# Tuning a nanobody against an Arabidopsis cyclase-like protein

The target is the probable RNA 3'-terminal phosphate cyclase-like protein of Arabidopsis thaliana.

Target sequence: MVMMKKMKGSQSFRQRLLLSTLSSTPISIDEIRADETIPGLRPHEVNLLRLLEIVTDDAVVDINETGTRLKYKPGTIVGGKNLVHSCSLSRSIGYYLEPLLLLGLFGKKPLSIRLKGITNDPRDASVDTFRSTTLNIIKRFGVPAEDLELKIEARGVAPNGGGEVLLTVPNIKTLSAVHWVEEGMVKKIRGTTFSTRVTSDFEHSMRFAARGIFNNLLPDVHIFQDHRAGAQAGKSPGYGISLAAETTTGCFISADTTVSCERPDETGELDVEKKERSPAEDTGVEVASWLLQEIEKGGVVDSTHQGLLFLLCALSEQDVSKVRVGTLSPYAVETLRNIKEFLGVKFAIKPDPLTGTVILKCTGSGLINLSRKLS

Starting nanobody: EVQLVESGGGLVQPGRSLTLSCAASGFTFSSYAYGWYRQAPGKQRELVAAISGGSTLYADSVKGRFTISRDNAKNSIYLQMNSLRPEDTALYYCARGHKYIVTYFDYWGQGTQVTVSS

In silico complex, binder last:
């Protein structure tokens, strides 16, 4: 029997809803930004609740007039085909993809959903990172590869979005436990640049600068251009770059960023002429350097994917998972706390001072998709 | 002080085998990746093989013929070279590098000569 869990504050909102839904644990959250000038839930948080109502049956959402208190009774995860959701523009599509990927696995039916909004934004992982790295991490836990897919139909950046993706997630019975401690060695780097409503020269600049960093390190580097025009370019100008390193043992380490191009202000003054180095060139160097820093930290995933890795381990079958990561991020530590709170799963944490990495072990909660019919 | 000392080079006939050794000292052996490079007269230095932990990488020209290995207890790296060809003639260097980016090496030995001829 699961009792209602009482919580406070705005922190971990996405994970609290995800874990509430996966564990069938009703929650009550009070004091959501109660002390702020604009109190209560933000548009993207309300929009996430609406998305949960689309992909589940019989969810109950009770929000007070100021949005400072939420009572959430999770529904049964259904999934389904031909679903469409317009994401709030206060965050990117990536904000919603993270919980959807896990929820869709445990649905009654396979999930096929079209998400409209912002595809690339620095506050959330980009749709490129989801496609290149995030999906591959999930597949290691026994998810059928050909049924887990993200298609980028149109790109959109802040502020006006206009992007669109199609996410397909298979429904499964269980996730497999993993033994994943060997990083291997980087054997190739792949990437994608994009540009919307700006010259494609920005992509050339980013690619050239990134290759300048990598050319002294390894020969197998390939960065693709994805210039979008017309309806596929969304409603706002912008550009960005996503990079992923693949290792000899099948690990993927990624970094990305997005730049929304400035418009002239109402006074007509904007310094679009840059110093000796363009914003696009700086962006390329920045992301390439960030990728190398993530690789140097070690571990089988980059720091931004640690939370997902631990969620997958904790949701997996009742067997031991063992994973190696670099220095734990603040988000990863928060994820471990939420996992213990909702699933009762504790991770054994053993630092490895010789490598600067950390080994984590847990016995999975053994989540079983009882809604899925046996064949 | 960081030291990498190669040995085992020599003159051999085509088709024969040779084992190169590299003794490492002056640093924590397990914290690094290692590789063998070679440089033929008039050519650029090229990576032959690399090892980090249990993972290995080989140049296409030696794959299936050469095997890199390490012995953590002896702080040593080895290159087993089988089915040697005249084009394998080169000065072979042992190198220390970054644990995860093995093609980036920061320390090199003096090299050991391998000559393959009839």
């Amino acid at each position: 029997m699961v009792m209602m869990k009482k919580m406070k504050g705005s922190q971990s909102f996405r994970q609290r809803l995800l874990l509430s839904t996966l564990s069938s644990t009703p929650i009550s959250i009070d004091e959501i930004r109660a002390d702020e000038t604009i109190p209560g839930l933000r548009p993207h948080e309300v929009n996430l609740l609406r998305l949960l109502e689309i992909v589940t049956d019989d969810a109950v959402v009770d929000i007070n007039e100021t949005g400072t208190r939420l009572k959430y009774k999770p529904g049964t995860i259904v999934g389904g085909k031909n679903l469409v959701h317009s994401c709030s523009l206060s965050r990117s599509i990536g904000y919603y993809l993270e919980p959807l990927l896990l929820l869709g696995l445990f649905g009654k039916k396979p999930l096929s959903i079209r998400l409209k909004g912002i595809t690339n934004d620095p506050r959330d992982a980009s749709v490129d990172t989801f496609r290149s790295t995030t999906l591959n991490i999930i597949k290691r836990f026994g998810v059928p590869a050909e049924d887990l897919e993200l298609k980028i139909e149109a790109r959109g950046v802040a502020p006006n979005g206009g992007g669109e993706v199609l996410l397909t997630v298979p429904n499964i019975k269980t996730l497999s436990a993993v033994h994943w401690v060997e990083e291997g060695m980087v054997k190739k780097i792949r990437g994608t640049t994009f540009s919307t409503r700006v010259t494609s020269d920005f992509e050339h600049s980013m690619r050239f600068a990134a290759r300048g960093i990598f050319n002294n390190l390894l020969p197998d580097v390939h960065i693709f251009q994805d210039h979008r025009a017309g309806a596929q370019a969304g409603k706002s100008p912008g550009y960005g770059i996503s990079l992923a390193a693949e290792t000899t043992t099948g690990c993927f380490i990624s970094a990305d960023t997005t730049v929304s191009c400035e418009r002239p202000d109402e006074t007509g003054e904007l310094d679009v002429e840059k110093k000796e180095r363009s914003p696009a060139e700086d962006t390329g160097v920045e992301v390439a350097s960030w990728l190398l820093q993530e690789i140097e930290k070690g571990g089988v995933v980059d720091s931004t994917h640690q939370g997902l890795l631990f969620l997958l381990c904790a949701l997996s079958e009742q067997d031991v998972s063992k994973v190696r990561v670099g220095t734990l991020s603040p988000y990863a530590v928060e994820t471990l706390r939420n996992i213990k709170e909702f699933l009762g799963v504790k991770f054994a944490i053993k630092p490895d001072p010789l490598t600067g990495t950390v080994i984590l072990k847990c016995t999975g909660s053994g989540l079983i998709n009882l809604s899925r019919k046996l064949s | 002080e960081v030291q990498l000392v190669e040995s085992g080079g020599g003159l051999v006939q085509p088709g024969r085998s040779l084992t190169l050794s590299c003794a490492a000292s002056g640093f924590t052996f397990s914290s690094y990746a290692y590789g063998w490079y070679r440089q033929a007269p008039g050519k650029q230095r090229e990576l032959v093989a690399a090892i980090s932990g249990g993972s290995t990488l080989y140049a296409d020209s030696v794959k299936g013929r050469f095997t890199i290995s390490r012995d953590n207890a002896k702080n040593s790296i080895y290159l087993q070279m089988n089915s040697l060809r005249p084009e394998d003639t080169a000065l072979y260097y042992c190198a220390r590098g970054h644990k995860y980016i093995v093609t980036y090496f920061d320390y090199w030995g003096q090299g050991t000569q391998v000559t393959v001829s009839s």

The site on the target takes in the loop from E182 to V186, the stretch from N215 to P219, a helix bearing L292, I295 and E296, and nearby loop residues such as G298 and T355. Numbering is sequential along each chain and follows no antibody scheme.

Every structure and outcome here is computed, by comparing predicted interfaces, and none is measured. Each design makes swaps in the parent, the best nanobody so far, within its three binding loops, CDR1 to CDR3.

## Design 1: G54K+I101L

Q: The starting nanobody has no reliable placement on the target, so its contacts are unknown. What happens when G54 in CDR2 becomes lysine and I101 in CDR3 becomes leucine?

A: The design ranks just as poorly and is dropped. The added charge and reshaped side chain leave the placement uncertain.

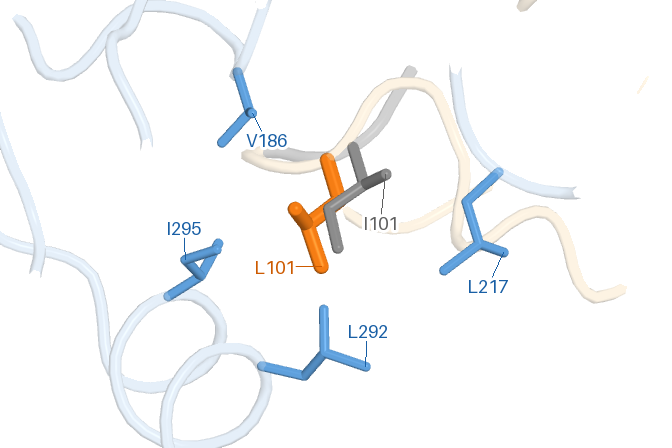
I101L near target V186, L217, L292 and I295, with the old side chain gray, the new one orange and target residues blue. These views use one predicted model apiece and draw its polar contacts as dashes; a bond that most other predictions lack is treated as absent in the text.

## Design 2: I101Y

Q: Binder I101 has no established partners. What does tyrosine, a ring with a polar tip, do in its place?

A: Predicted affinity is equally poor, and the parent stays. There are still no trustworthy contacts to interpret.

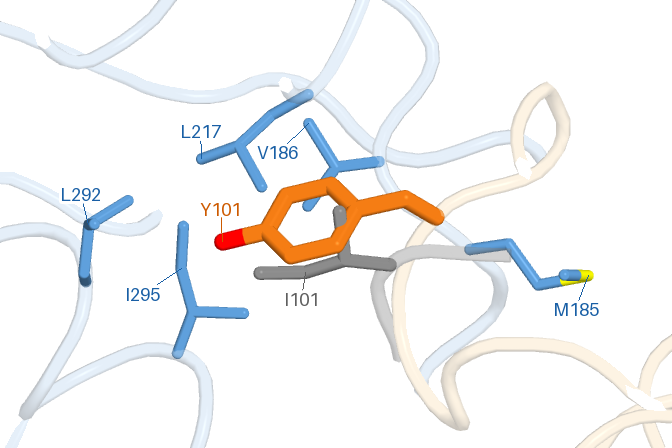
I101Y with target M185, V186, L217, L292 and I295.

## Design 3: Y104N

Q: The partners of Y104 in CDR3 are also unknown. How does the smaller, polar asparagine compare?

A: It comes out level with the parent in the prediction and is not kept. The nanobody remains unsettled with or without this ring.

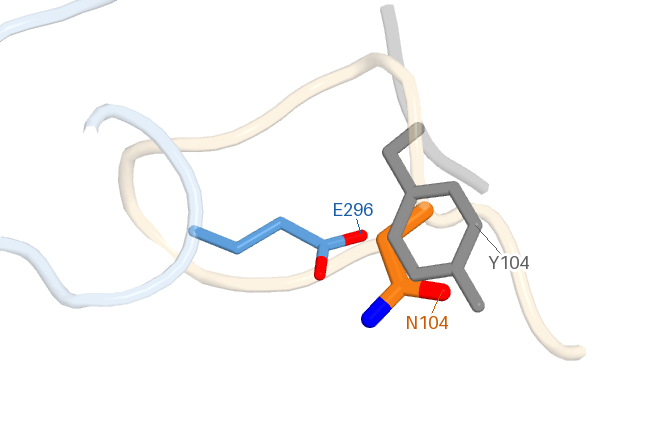
Y104N near target E296, with the old binder laid onto the new pose.

## Design 4: I101F

Q: What if binder I101, still without defined contacts, becomes phenylalanine, a wholly nonpolar ring?

A: The ranking is as low as before, so the parent stays. This swap alone does not settle the nanobody on the target.

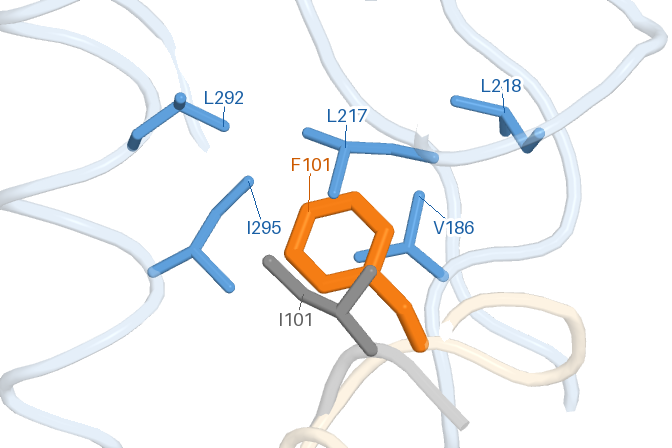
I101F with target V186, L217, L218, L292 and I295.

## Design 5: I101W

Q: How does tryptophan, the largest side chain, fare in place of that same I101?

A: It ranks higher and becomes the parent. Its broader nonpolar surface may help, but the placement is still too uncertain for contacts to explain the gain.

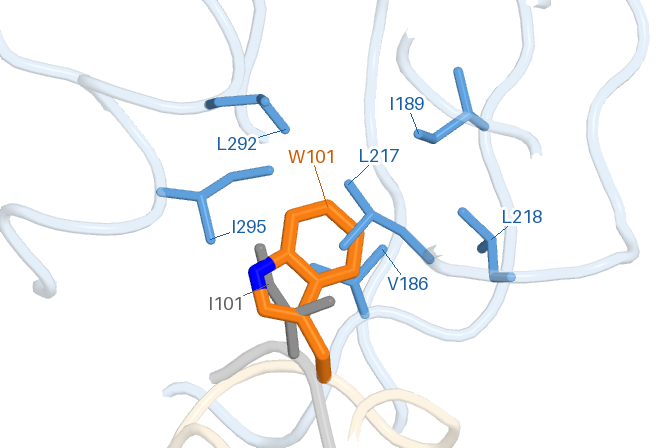
I101W with target V186, I189, L217, L218, L292 and I295.

## Design 6: W101F+V102I

Q: Neither W101 nor V102 in CDR3 has reliable contacts. What follows from a smaller ring at the first and an extra carbon at the second?

A: Predicted affinity is lower, and the parent stays. No dependable pose emerges. Losing tryptophan may be the cost, though V102I could contribute.

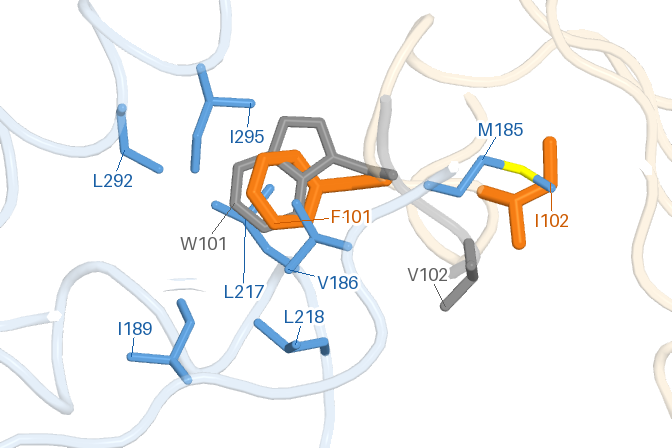
W101F+V102I with target residues including M185, V186, L217 and I295.

## Design 7: S31Y+W101L

Q: With the binder's contacts still undefined, what happens when S31 in CDR1 becomes tyrosine and W101 becomes leucine?

A: This pair comes out behind in the prediction and is dropped. The placement remains unclear. Removing tryptophan is again a plausible cause, but S31Y is not tested separately.

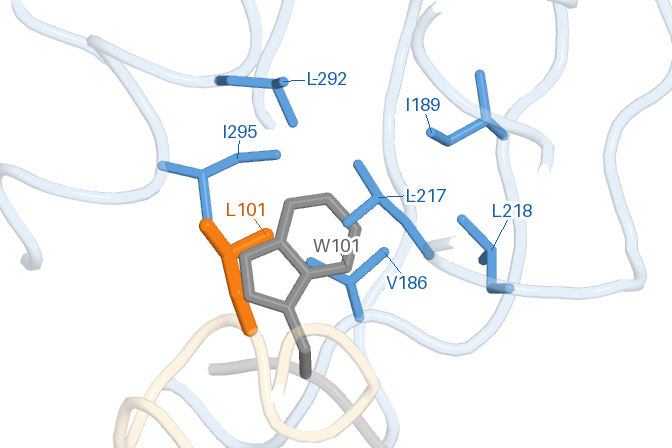
W101L with target V186, I189, L217, L218, L292 and I295.

## Design 8: G35A+H98R+W101F

Q: Binder G35, H98 and W101 have no assignable partners. How do alanine, arginine and phenylalanine do in their places?

A: The design ranks far higher and becomes the parent, now with a defined pose. Binder R98 forms a salt bridge with target E296 and lies against L217. Binder F101 nestles among target V186, L217, L218, L292 and I295, while A35 in CDR1 makes no lasting contact.

Arginine is longer and more reliably charged than histidine, so it may fix the loop where phenylalanine can cover this hydrophobic patch. That would fit F101 bringing no gain in designs 4 and 6, but no single swap can take the credit.

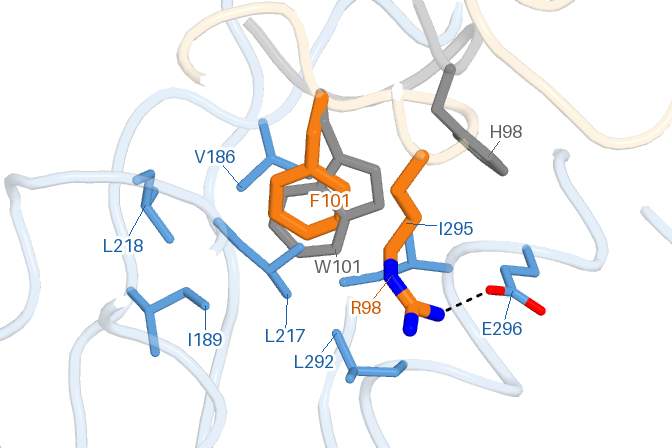
H98R+W101F with target residues including V186, L217, L292, I295 and E296.

## Design 9: A33V+A35G+Y107S

Q: Binder A33, A35 and Y107 do not consistently touch the target. What comes of enlarging the first and shrinking the other two?

A: The design ranks lower and is set aside. Binder V33 and S52 both gain contact with target M185, while G35 and S107 have no stable partners. The added contacts do not explain the loss.

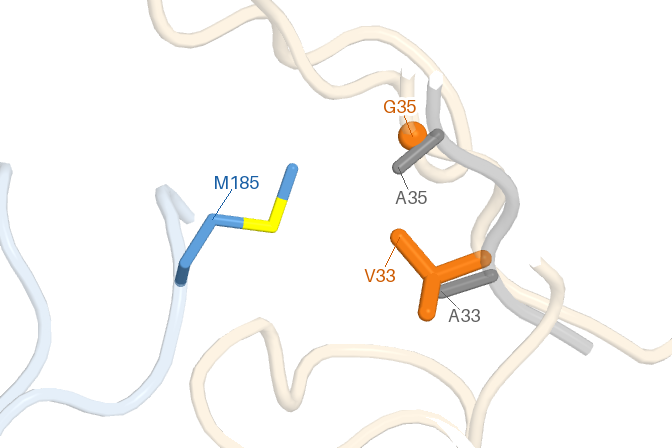
A33V+A35G with target M185.

## Design 10: S31N+A35G+L57I

Q: L57 in CDR2 rests on target M185, while binder S31 and A35 lack steady partners. What if L57 becomes isoleucine, S31 asparagine and A35 glycine?

A: Predicted affinity is slightly lower, so the parent stays. Binder I57 still meets M185, and the other two remain uninvolved. The contacts offer no reason for the dip.

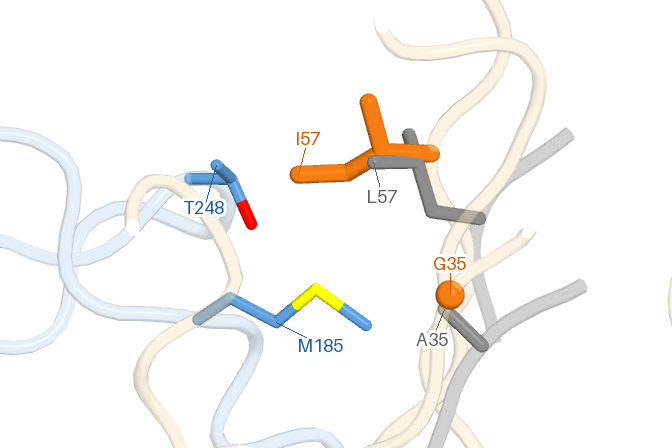
A35G+L57I with target M185 and T248.

## Design 11: G53T

Q: G53 in CDR2 only grazes target T355. What does a threonine side chain do here?

A: It comes out behind in the prediction and is dropped. Binder T53 presses on T355 and binder S52 on M185, but binder K99 loses its hydrogen bond to the T355 backbone. Binder F101 and T103 both lose contact with target L218, with T103 bonding to the L217 backbone instead. Added bulk in CDR2 may nudge CDR3 out of its preferred fit.

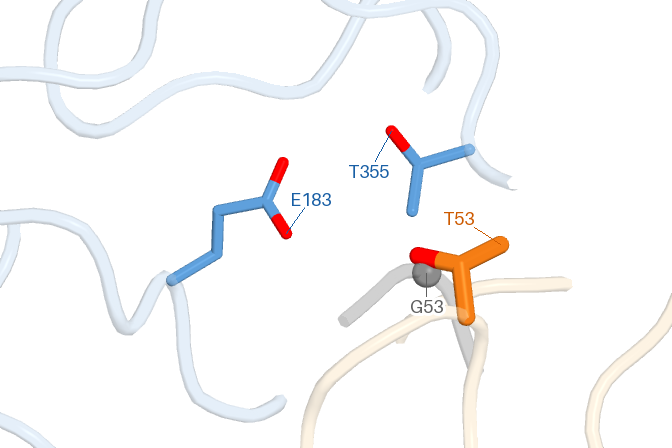
G53T with target E183 and T355.

## Design 12: A35G+S52A+L57I

Q: Binder A35 has no regular partner, S52 brushes target M185, and L57 leans on it. How do glycine, alanine and isoleucine compare?

A: The design ranks far lower, and the parent stays. Binder A52 and I57 both sit against M185, and G35 gains no partner. Design 10 shares two of these swaps and slips only slightly, which casts suspicion on S52A. The serine hydroxyl may support the shape of CDR2, though the contacts do not show this.

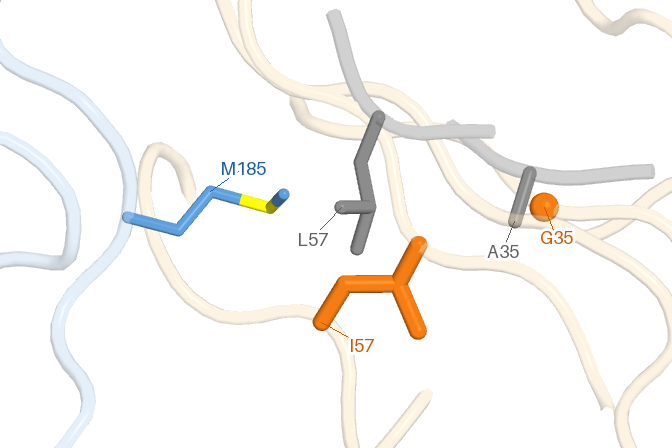
A35G+L57I with target M185.

## Design 13: L57I+F105M

Q: Binder L57 touches target M185, while F105 in CDR3 has no persistent contact. What happens with isoleucine and methionine there?

A: Predicted affinity is higher, and both swaps carry forward. Binder I57 stays on M185, joined by S52, and binder S55 gains a hydrogen bond to the target E183 backbone. M105 does not engage the target. CDR2 seems to seat more closely, but either swap could be responsible, and L57I also appears in two losing designs.

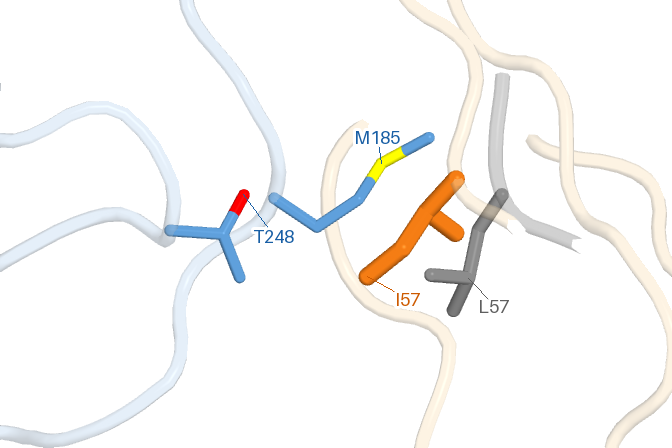
L57I with target M185 and T248.

## Design 14: Y34L+Y107V

Q: Neither Y34 in CDR1 nor Y107 in CDR3 keeps contact with the target. What do smaller, nonpolar replacements do?

A: They come out slightly ahead in the prediction, giving a new parent. Neither finds a target partner, but binder T103 trades contact with target L218 for a hydrogen bond to the L217 backbone. That trade also occurs in design 11, so the small gain may instead reflect packing within the nanobody.

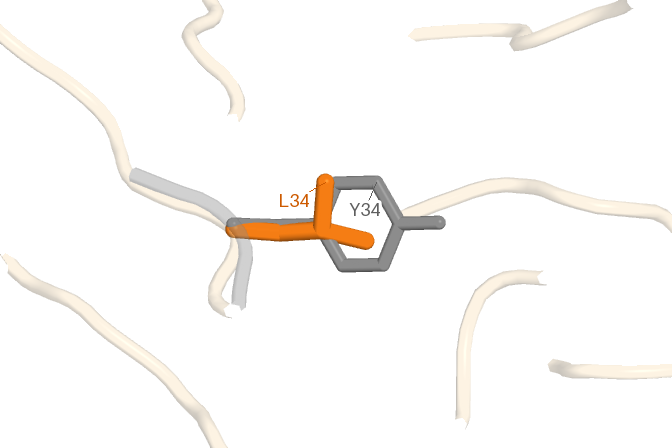
Y34L, with no target residue close enough to be drawn.

## Design 15: A35G

Q: Binder A35 still has no steady target partner. What happens when it alone returns to glycine?

A: The design ranks higher and becomes the parent. G35 makes no lasting contact either, while binder T103 returns to target L218 and gives up its bond to L217. The effect is probably indirect. Designs 9, 10 and 12 also contain A35G, so either their other swaps outweigh it or its benefit depends on newer residues, such as the adjacent L34.

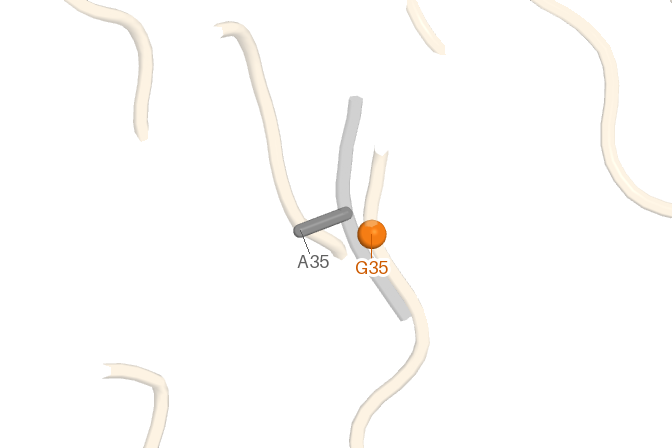
A35G, with no target residue near enough to be shown.

## Design 16: G53S+Y100E

Q: Binder G53 skims target T355. Binder Y100 hydrogen-bonds to target E183, lies against E183, I295, E296 and G298, and pairs backbone to backbone with V186. What follows from serine at 53 and glutamate at 100?

A: Predicted affinity is far lower, and the parent stays. The nanobody no longer has a reliable placement. Glutamate removes the ring and brings negative charge toward E183 and E296, which probably repel it. G53S may share the blame, since threonine there also ranks lower.

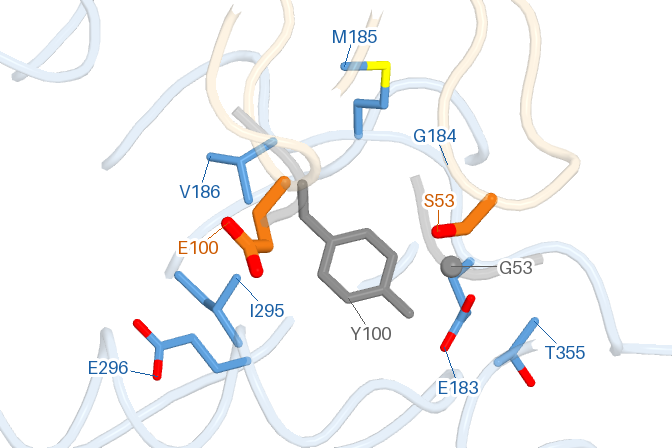
G53S+Y100E with target residues including E183, V186, I295, E296 and T355.

## What this target wants from a binder

Design 15 is the overall best, ranking far higher than the start with a confidently predicted interface. It carries Y34L+L57I+H98R+I101F+F105M+Y107V.

Final sequence: EVQLVESGGGLVQPGRSLTLSCAASGFTFSSYALGWYRQAPGKQRELVAAISGGSTIYADSVKGRFTISRDNAKNSIYLQMNSLRPEDTALYYCARGRKYFVTYMDVWGQGTQVTVSS

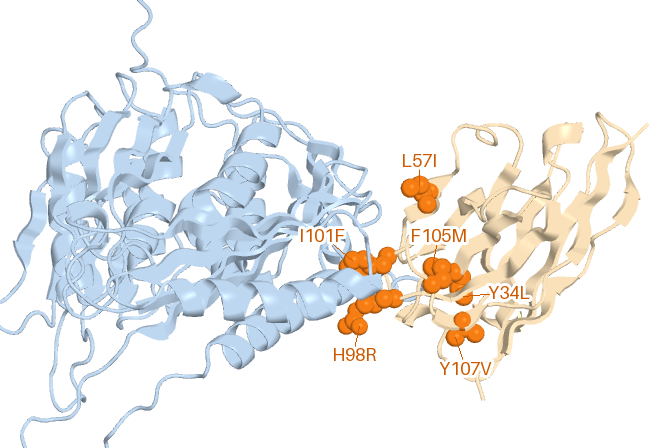
The final complex, with the target pale blue, the binder pale orange and side chains that differ from the start as orange spheres.

The predictions favor an interface carried by CDR3: a long, positive side chain at 98 facing target E296, together with a nonpolar ring at 101 on target V186, L217, L218, L292 and I295. They also favor keeping tyrosine at 100, which offers both packing and a hydrogen bond to target E183.

Unchanged CDR3 residues extend the modelled interface. K99 bonds to the backbones of target E296 and T355, V102 meets target M185, T103 touches target L218 and P219, and Y104 lies along target N215 to P219.

In CDR2, the favored arrangement sets serine at 52 and a nonpolar side chain at 57 against target M185, keeps glycine at 53, and lets S55 bond to the backbones of target E183 and G184.

The predictions argue against bulk at binder position 53 and, from combined swaps only, against alanine at 52 or negative charge at 100. Once the pose is established, they favor L34, G35, M105 and V107 in combination, although none of these binder residues steadily touches the target.